The target was the tetratricopeptide repeat domain-containing protein from Candidatus Nitrosotalea okcheonensis.

Target sequence: MRLEQEFIKLNENTVELLSNKGSILAEKYGKISEALVCYNNALEINPDYVNALIGKGSCLATFGETKTAILFYNEALKIDPRNVDALIGKG

Starting nanobody, numbered sequentially: QVQLQESGGGLVQAGGSLRLSCKASGITVSTKLMTWYRQAPGKERELVALISSDGLTATVDSVKGRFTISRDNVQNTVYLEMNNLKPEDTAVYYCNAFDFDEAEEYWGQGTQVTVSS

Folding the sequences together gives this model.
Amino acid sequence: MRLEQEFIKLNENTVELLSNKGSILAEKYGKISEALVCYNNALEINPDYVNALIGKGSCLATFGETKTAILFYNEALKIDPRNVDALIGKG
Amino acid sequence: QVQLQESGGGLVQAGGSLRLSCKASGITVSTKLMTWYRQAPGKERELVALISSDGLTATVDSVKGRFTISRDNVQNTVYLEMNNLKPEDTAVYYCNAFDFDEAEEYWGQGTQVTVSS
Repeated sequence: MRLEQEFIKLNENTVELLSNKGSILAEKYGKISEALVCYNNALEINPDYVNALIGKGSCLATFGETKTAILFYNEALKIDPRNVDALIGKG
Repeated sequence: QVQLQESGGGLVQAGGSLRLSCKASGITVSTKLMTWYRQAPGKERELVALISSDGLTATVDSVKGRFTISRDNVQNTVYLEMNNLKPEDTAVYYCNAFDFDEAEEYWGQGTQVTVSS
């Protein structure tokens, strides 16, 4: 119980770091392929991390993979149905 | 000018050990997200391990329990200690530094690790 909660907390910090790095690489540097790697690494640790799902969708949309991008936006909305960034990505 | 210089790679038999070093100049490793990546021939570059400015460490599942990342702030160096090496660990290993405050990314040139059966 205690160890599981600490493990989940450590995974959340790592996932957040990777997702934040991905966001900066994509938004500030335009390094979409490198950002996608960061988001993929975050999702390997936590497949339900909403910000990484949205970030991956955004990267795929930038590559023109619109149908696949929508799948990731939809996964984010399954977890957080009121997520504004995922709703905007689909519209 | 920023430099990341990897060293410690080489040829080793399966089951062996190596310690990679990434010595930094022009930046301070203790305030960066420091990451080891690797790239095998014909494959995409993949994450291996990271250490954050706060000292959080993580490794991917494929190397968990075998690889350890650490940092020496006095030497301004990040290490990857690799134990129980397997042929699938064969790759070029790259050191990466990311500065969240300046949004800057730096790469080393890489060091070859070859694990023979």

All structures and effects below were computed, and none has been confirmed by experiment.

For E105P, the model expected binding to fall sharply. Binder E105, in CDR3, had formed salt bridges with target K21 and K31, and the mutant had no reliable docked position. Proline removes the charge and constrains the backbone, and either change could have been responsible. The starting design remained the template.

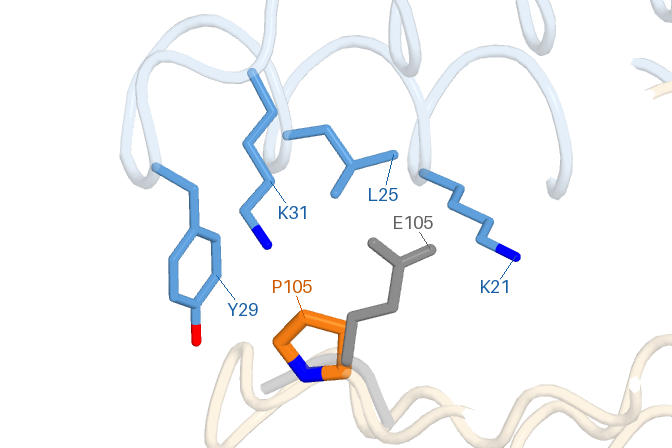
E105P near target K21, L25, Y29 and K31, with the old side chain gray, the new one orange and target residues blue. Each close-up shows one of several predicted models, with close polar atoms joined by dashes; the text counts only contacts that most of the models share.

With S53R, D54S and F100L together, predicted binding was severely impaired, so the template stayed. The CDR2 residues S53 and D54 had made no consistent target contact, while F100 in CDR3 had rested against target L17, N20, K21 and I24. The model could not place the mutant with confidence, and the loss could not be assigned to any one substitution.

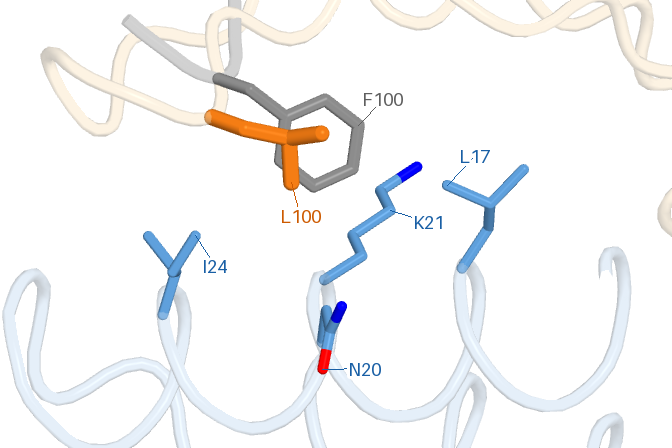
F100L beside target L17, N20, K21 and I24.

E105Q was flagged as a drop in predicted affinity and was not kept. Glutamine has about the size of glutamate and can still hydrogen bond, but it cannot form the salt bridges to target K21 and K31. The docking again became uncertain, which suggested that the negative charge itself mattered.

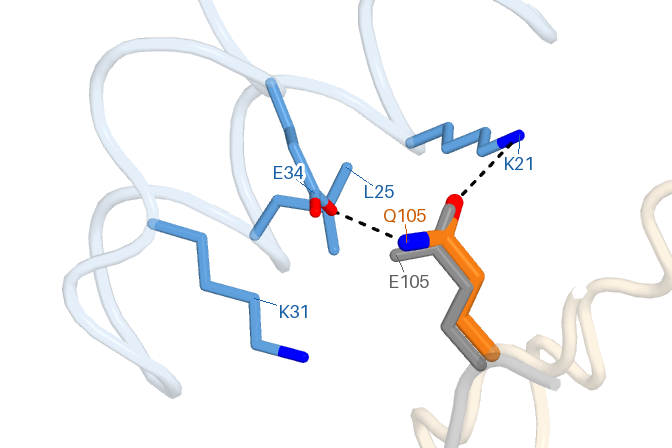
E105Q with target K21, L25, K31 and E34.

F100P left predicted affinity far below the template's. The phenylalanine had covered the target helix from L17 to I24, and no dependable complex formed without it. Proline probably reached too little of that surface and may also have distorted CDR3.

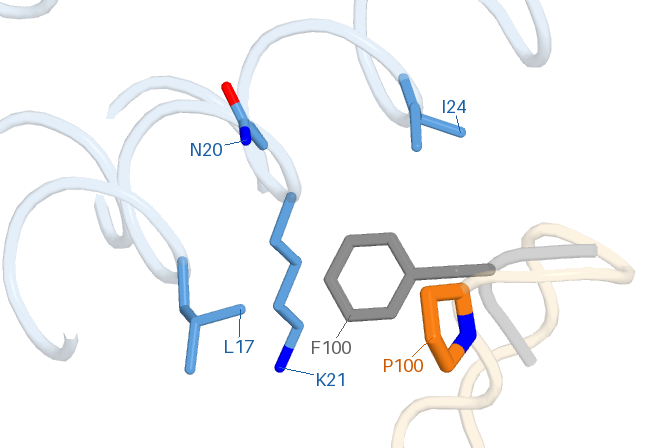
F100P facing target L17, N20, K21 and I24.

Once N96P was in the sequence, computed affinity was much lower. Binder N96, at the base of CDR3, had hydrogen bonded to target K21, and the mutant found no convincing binding mode. Proline cannot make that side-chain bond, but it also suits a beta strand poorly, so the damage may have been structural.

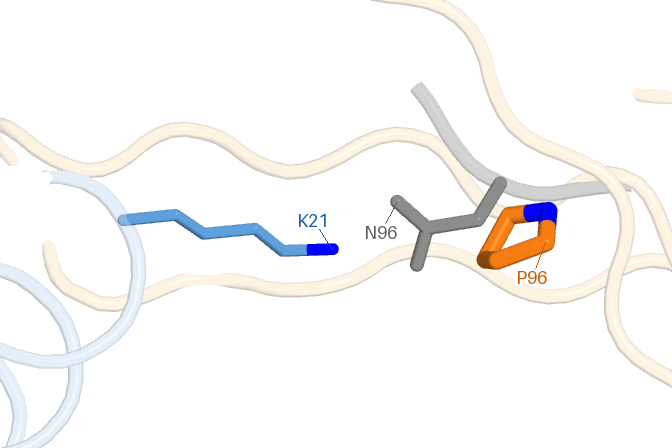
N96P laid onto the earlier design's pose, near target K21.

For A58L, the model expected binding to hold about level, and the template was unchanged. The CDR2 alanine had touched target T14. Leucine kept that contact and reached I45, while binder A103 picked up target K28. There was evidently room for a larger side chain, but the extra contacts brought no clear benefit.

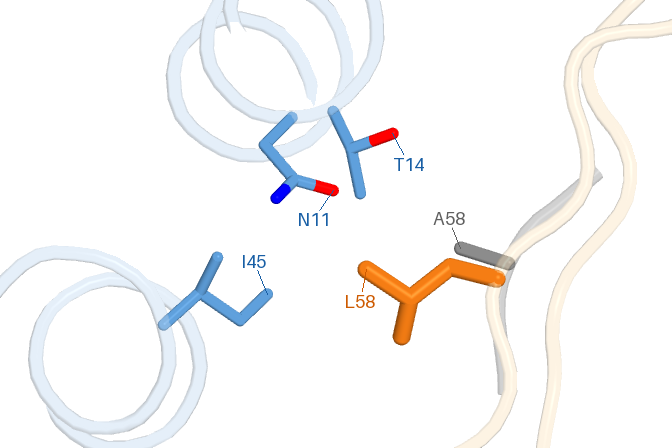
A58L with target N11, T14 and I45.

Under F98L, predicted binding was badly weakened, and the substitution was dropped. F98 in CDR3 had lain against target K21 and I24, whereas the mutant could not be docked reliably. A flat aromatic ring can cover the hydrocarbon part of a lysine, and the smaller leucine may have been unable to do the same job.

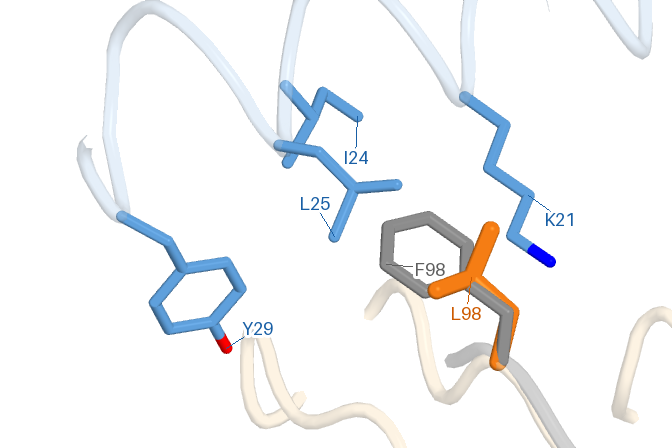
F98L laid onto the earlier design's pose, with target K21, I24, L25 and Y29.

The combination of L50P, I51V and S53R, all in CDR2, registered a gain in predicted affinity and became the template. L50 had contacted target L18, but P50 sat against T14 and I45. Positions 51 and 53 had lacked consistent contacts, and now V51 grazed T14 and R53 leaned on L17.

The rest of the interface shifted too. Binder L33 gained target L17 and L18, and binder L47 gained I45, while the A58 contact with T14 and the N96 hydrogen bond to K21 disappeared. A better fit over the target's hydrophobic helical surface was a plausible explanation, though no single substitution could be credited.

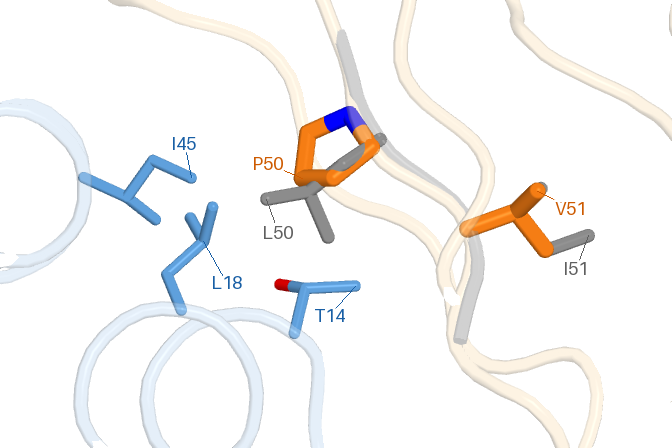
L50P and I51V near target T14, L18 and I45, with the old binder laid onto the new pose.

F100I put predicted affinity far below that of the new template. The contacts of F100 with target L17, N20, K21 and I24 gave way to an uncertain pose. Isoleucine is hydrophobic, but it branches right next to the backbone, which may have been the wrong shape for this site.

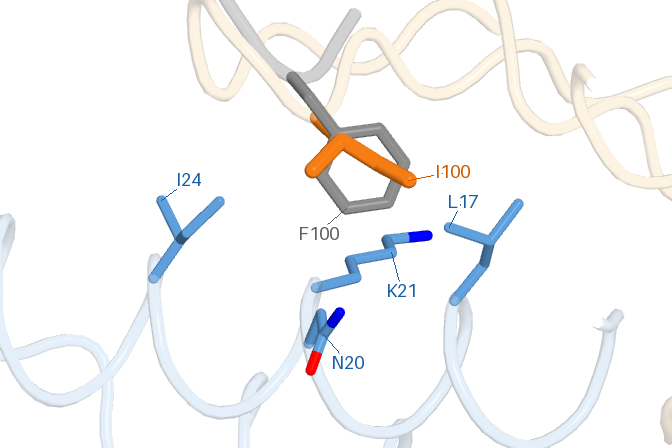
F100I laid onto the earlier design's pose, with target L17, N20, K21 and I24.

With D54S alone, computed affinity was much lower, and the template stayed. Binder D54 had no persistent target contact, yet the serine mutant lost any well-defined placement. The contacts did not explain this result.

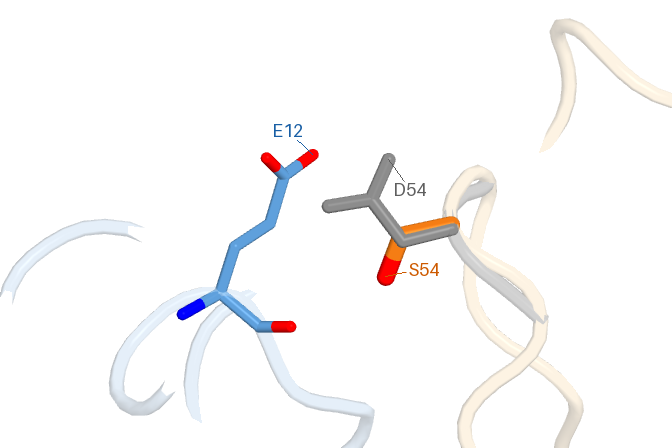
D54S laid onto the earlier design's pose, near target E12.

For F98L on this template, the model expected a steep fall in binding. F98 had been resting on target K21, and leucine again gave no trustworthy complex. The same result in two backgrounds strengthened the case for the aromatic ring.

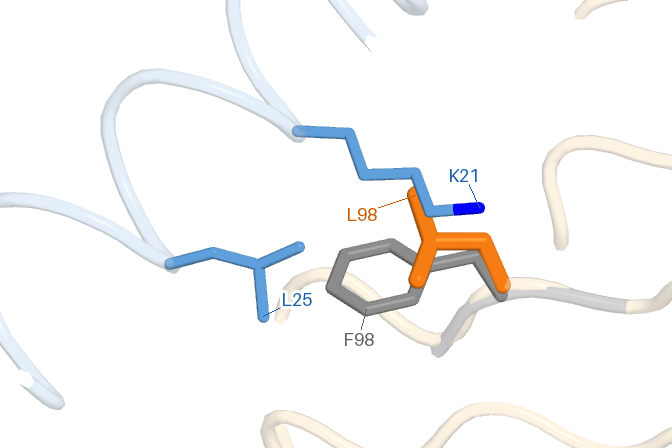
F98L laid onto the earlier design's pose, beside target K21 and L25.

Under L33F, predicted binding was heavily impaired. L33 in CDR1 had nestled against target L17 and L18, and the mutant could not be positioned with confidence. Phenylalanine kept the hydrophobic character, so its bulk or rigid shape was the likelier problem.

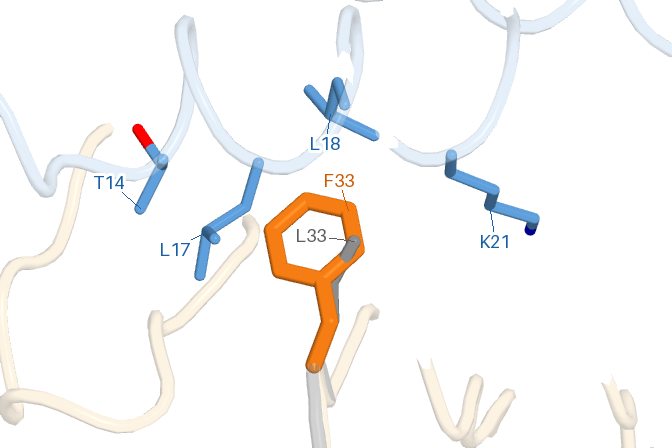
L33F laid onto the earlier design's pose, with target T14, L17, L18 and K21.

N96M came out as a large loss in predicted affinity and was discarded. In this template N96 only brushed target K21, so a lost hydrogen bond to the target could hardly explain why the docking became unreliable. Taken with the proline result, it hinted that asparagine helped support the base of CDR3, although the contacts did not show this.

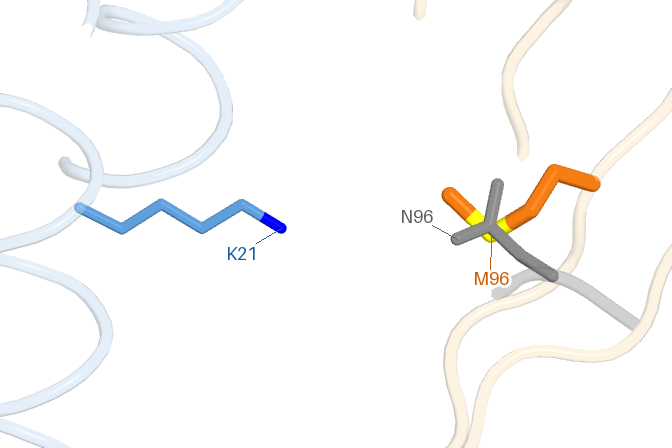
N96M near target K21.

L56D raised predicted affinity above the template's and was carried forward. The CDR2 leucine had simply touched target N13, in a loop. Aspartate kept that contact and added a hydrogen bond to the backbone of T14, while binder S52 gained one to the backbone of E12. Backbone NH groups near the start of a helix often lack partners, so a short hydrogen-bond acceptor probably suited this spot better than a hydrocarbon.

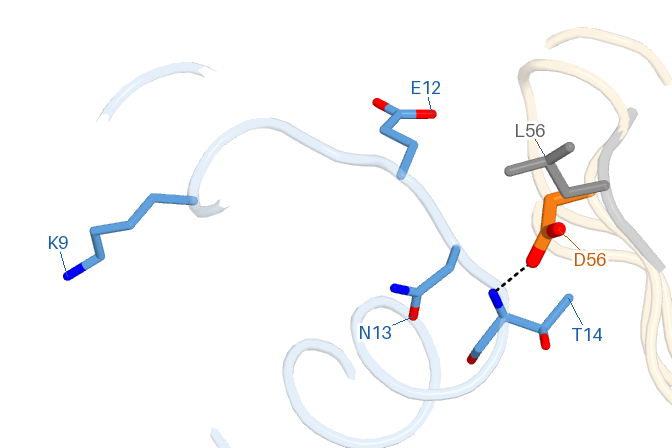
L56D with target K9, E12, N13 and T14.

Once D54S was added to this template, computed affinity was about unchanged, and the substitution was not kept. D54 now sat close to the like charge of target E12. Serine removed that pairing, touched K9 and hydrogen bonded to the backbones of K9 and E12, all without a clear gain. Its earlier severe cost had vanished, so the effect apparently depended on the neighboring L56D.

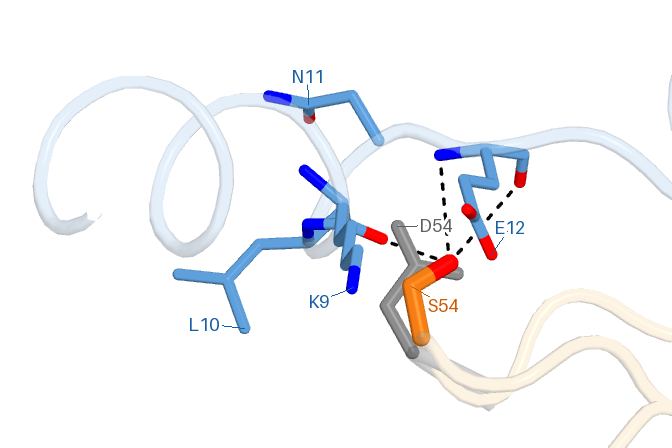
D54S near target K9, L10, N11 and E12, with the old binder laid onto the new pose.

For F100L alone, the model expected binding to rise, and this mutant became the template. Leucine contacted the same target residues as phenylalanine (L17, N20, K21 and I24), so the contacts alone did not account for the gain. It may have fitted the helix more closely while avoiding the backbone constraints of proline and isoleucine. The same substitution had been in the earlier triple mutant with S53R and D54S, a reminder that a combination says little about its individual parts.

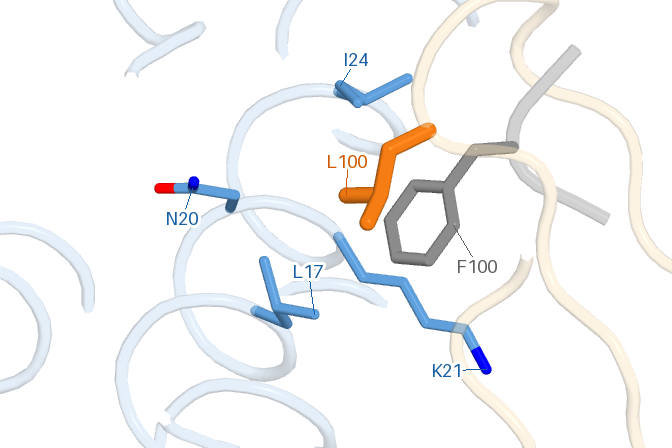
F100L against target L17, N20, K21 and I24.

Under E102M, predicted binding was roughly preserved, and the template stayed. E102 in CDR3 had no regular target partner, and methionine only skimmed Y29, while binder D56 lost its packing against T14. The position seemed too peripheral for a hydrophobic side chain to bury much surface.

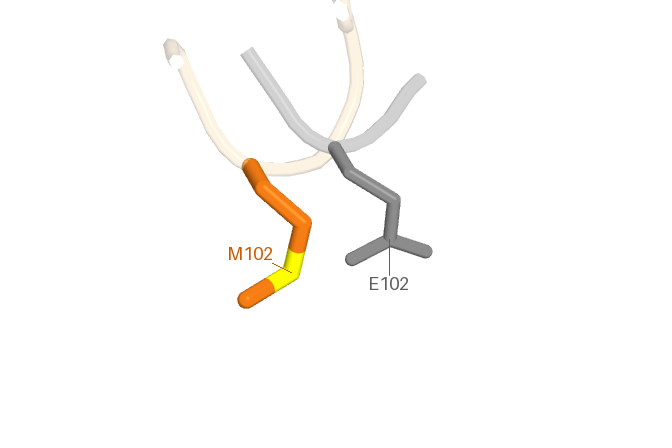
E102M, with no target residue close enough to be drawn.

S52N, D56Q and L100S together were flagged as a major drop in predicted affinity and were not adopted. Binder S52 had hydrogen bonded to the target's E12 backbone and touched T14 and L17, D56 had engaged N13 and T14, and L100 had covered the helix from L17 to I24. No credible pose remained. Longer side chains at 52 and 56 could have spoiled the hydrogen-bond geometry, and serine at 100 gave up hydrophobic surface, but these effects could not be separated.

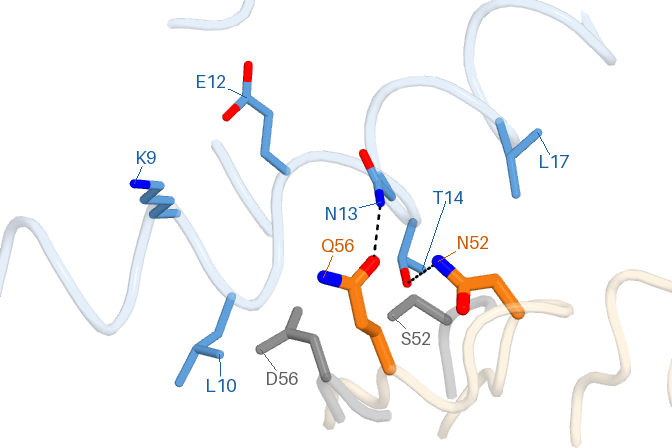
D56Q and S52N with target K9, L10, E12, N13, T14 and L17.

L33I left predicted affinity far short of the template's. The packing of binder L33 on target L17 and L18 was replaced by an unsettled docking. Isoleucine has the same volume as leucine, so, together with L33F, this pointed to a need for leucine's particular shape.

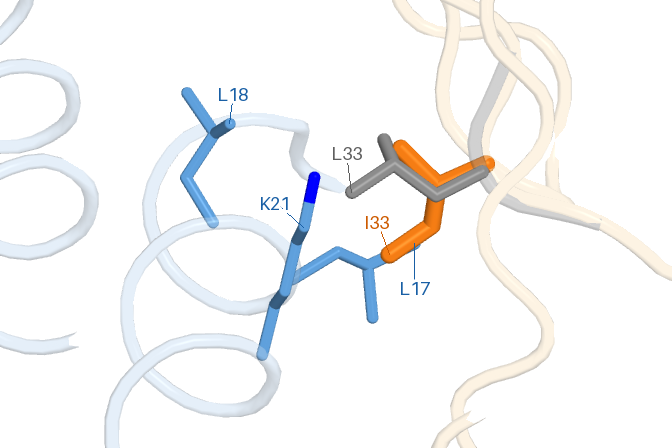
L33I laid onto the earlier design's pose, with target L17, L18 and K21.

The best design overall carried L50P, I51V, S53R, L56D and F100L. It had a confidently modelled interface and was predicted to bind far better than the starting nanobody.

Final sequence: QVQLQESGGGLVQAGGSLRLSCKASGITVSTKLMTWYRQAPGKERELVAPVSRDGDTATVDSVKGRFTISRDNVQNTVYLEMNNLKPEDTAVYYCNAFDLDEAEEYWGQGTQVTVSS

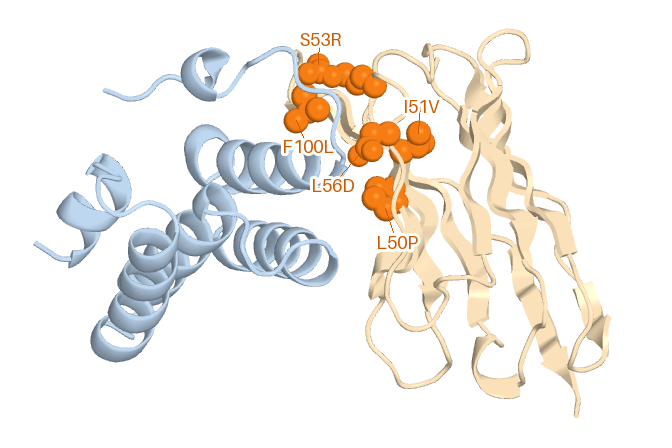
The whole final complex, with the target pale blue, the binder pale orange and the side chains that differ from the start as orange spheres.

Overall, the predictions favored closely fitted hydrophobic side chains along the target helix from L17 to I24, with leucine at binder positions 33 and 100 and phenylalanine at 98. They also favored a negative charge at binder 105 to pair with target K21, and a short acceptor such as aspartate at 56 for the T14 backbone, accompanied by S52 bonding to the E12 backbone. Binder L47, P50 and A58 covered target I45, although P50 was only tested as part of a combination.

The predictions argued against proline at binder 96, 100 or 105, isoleucine at 33 or 100, phenylalanine at 33, leucine at 98, methionine at 96 and glutamine at 105. Hydrophobic substitutions at 58 and 102 bought nothing clear, and serine at 54 was tolerated only after D56 was in place.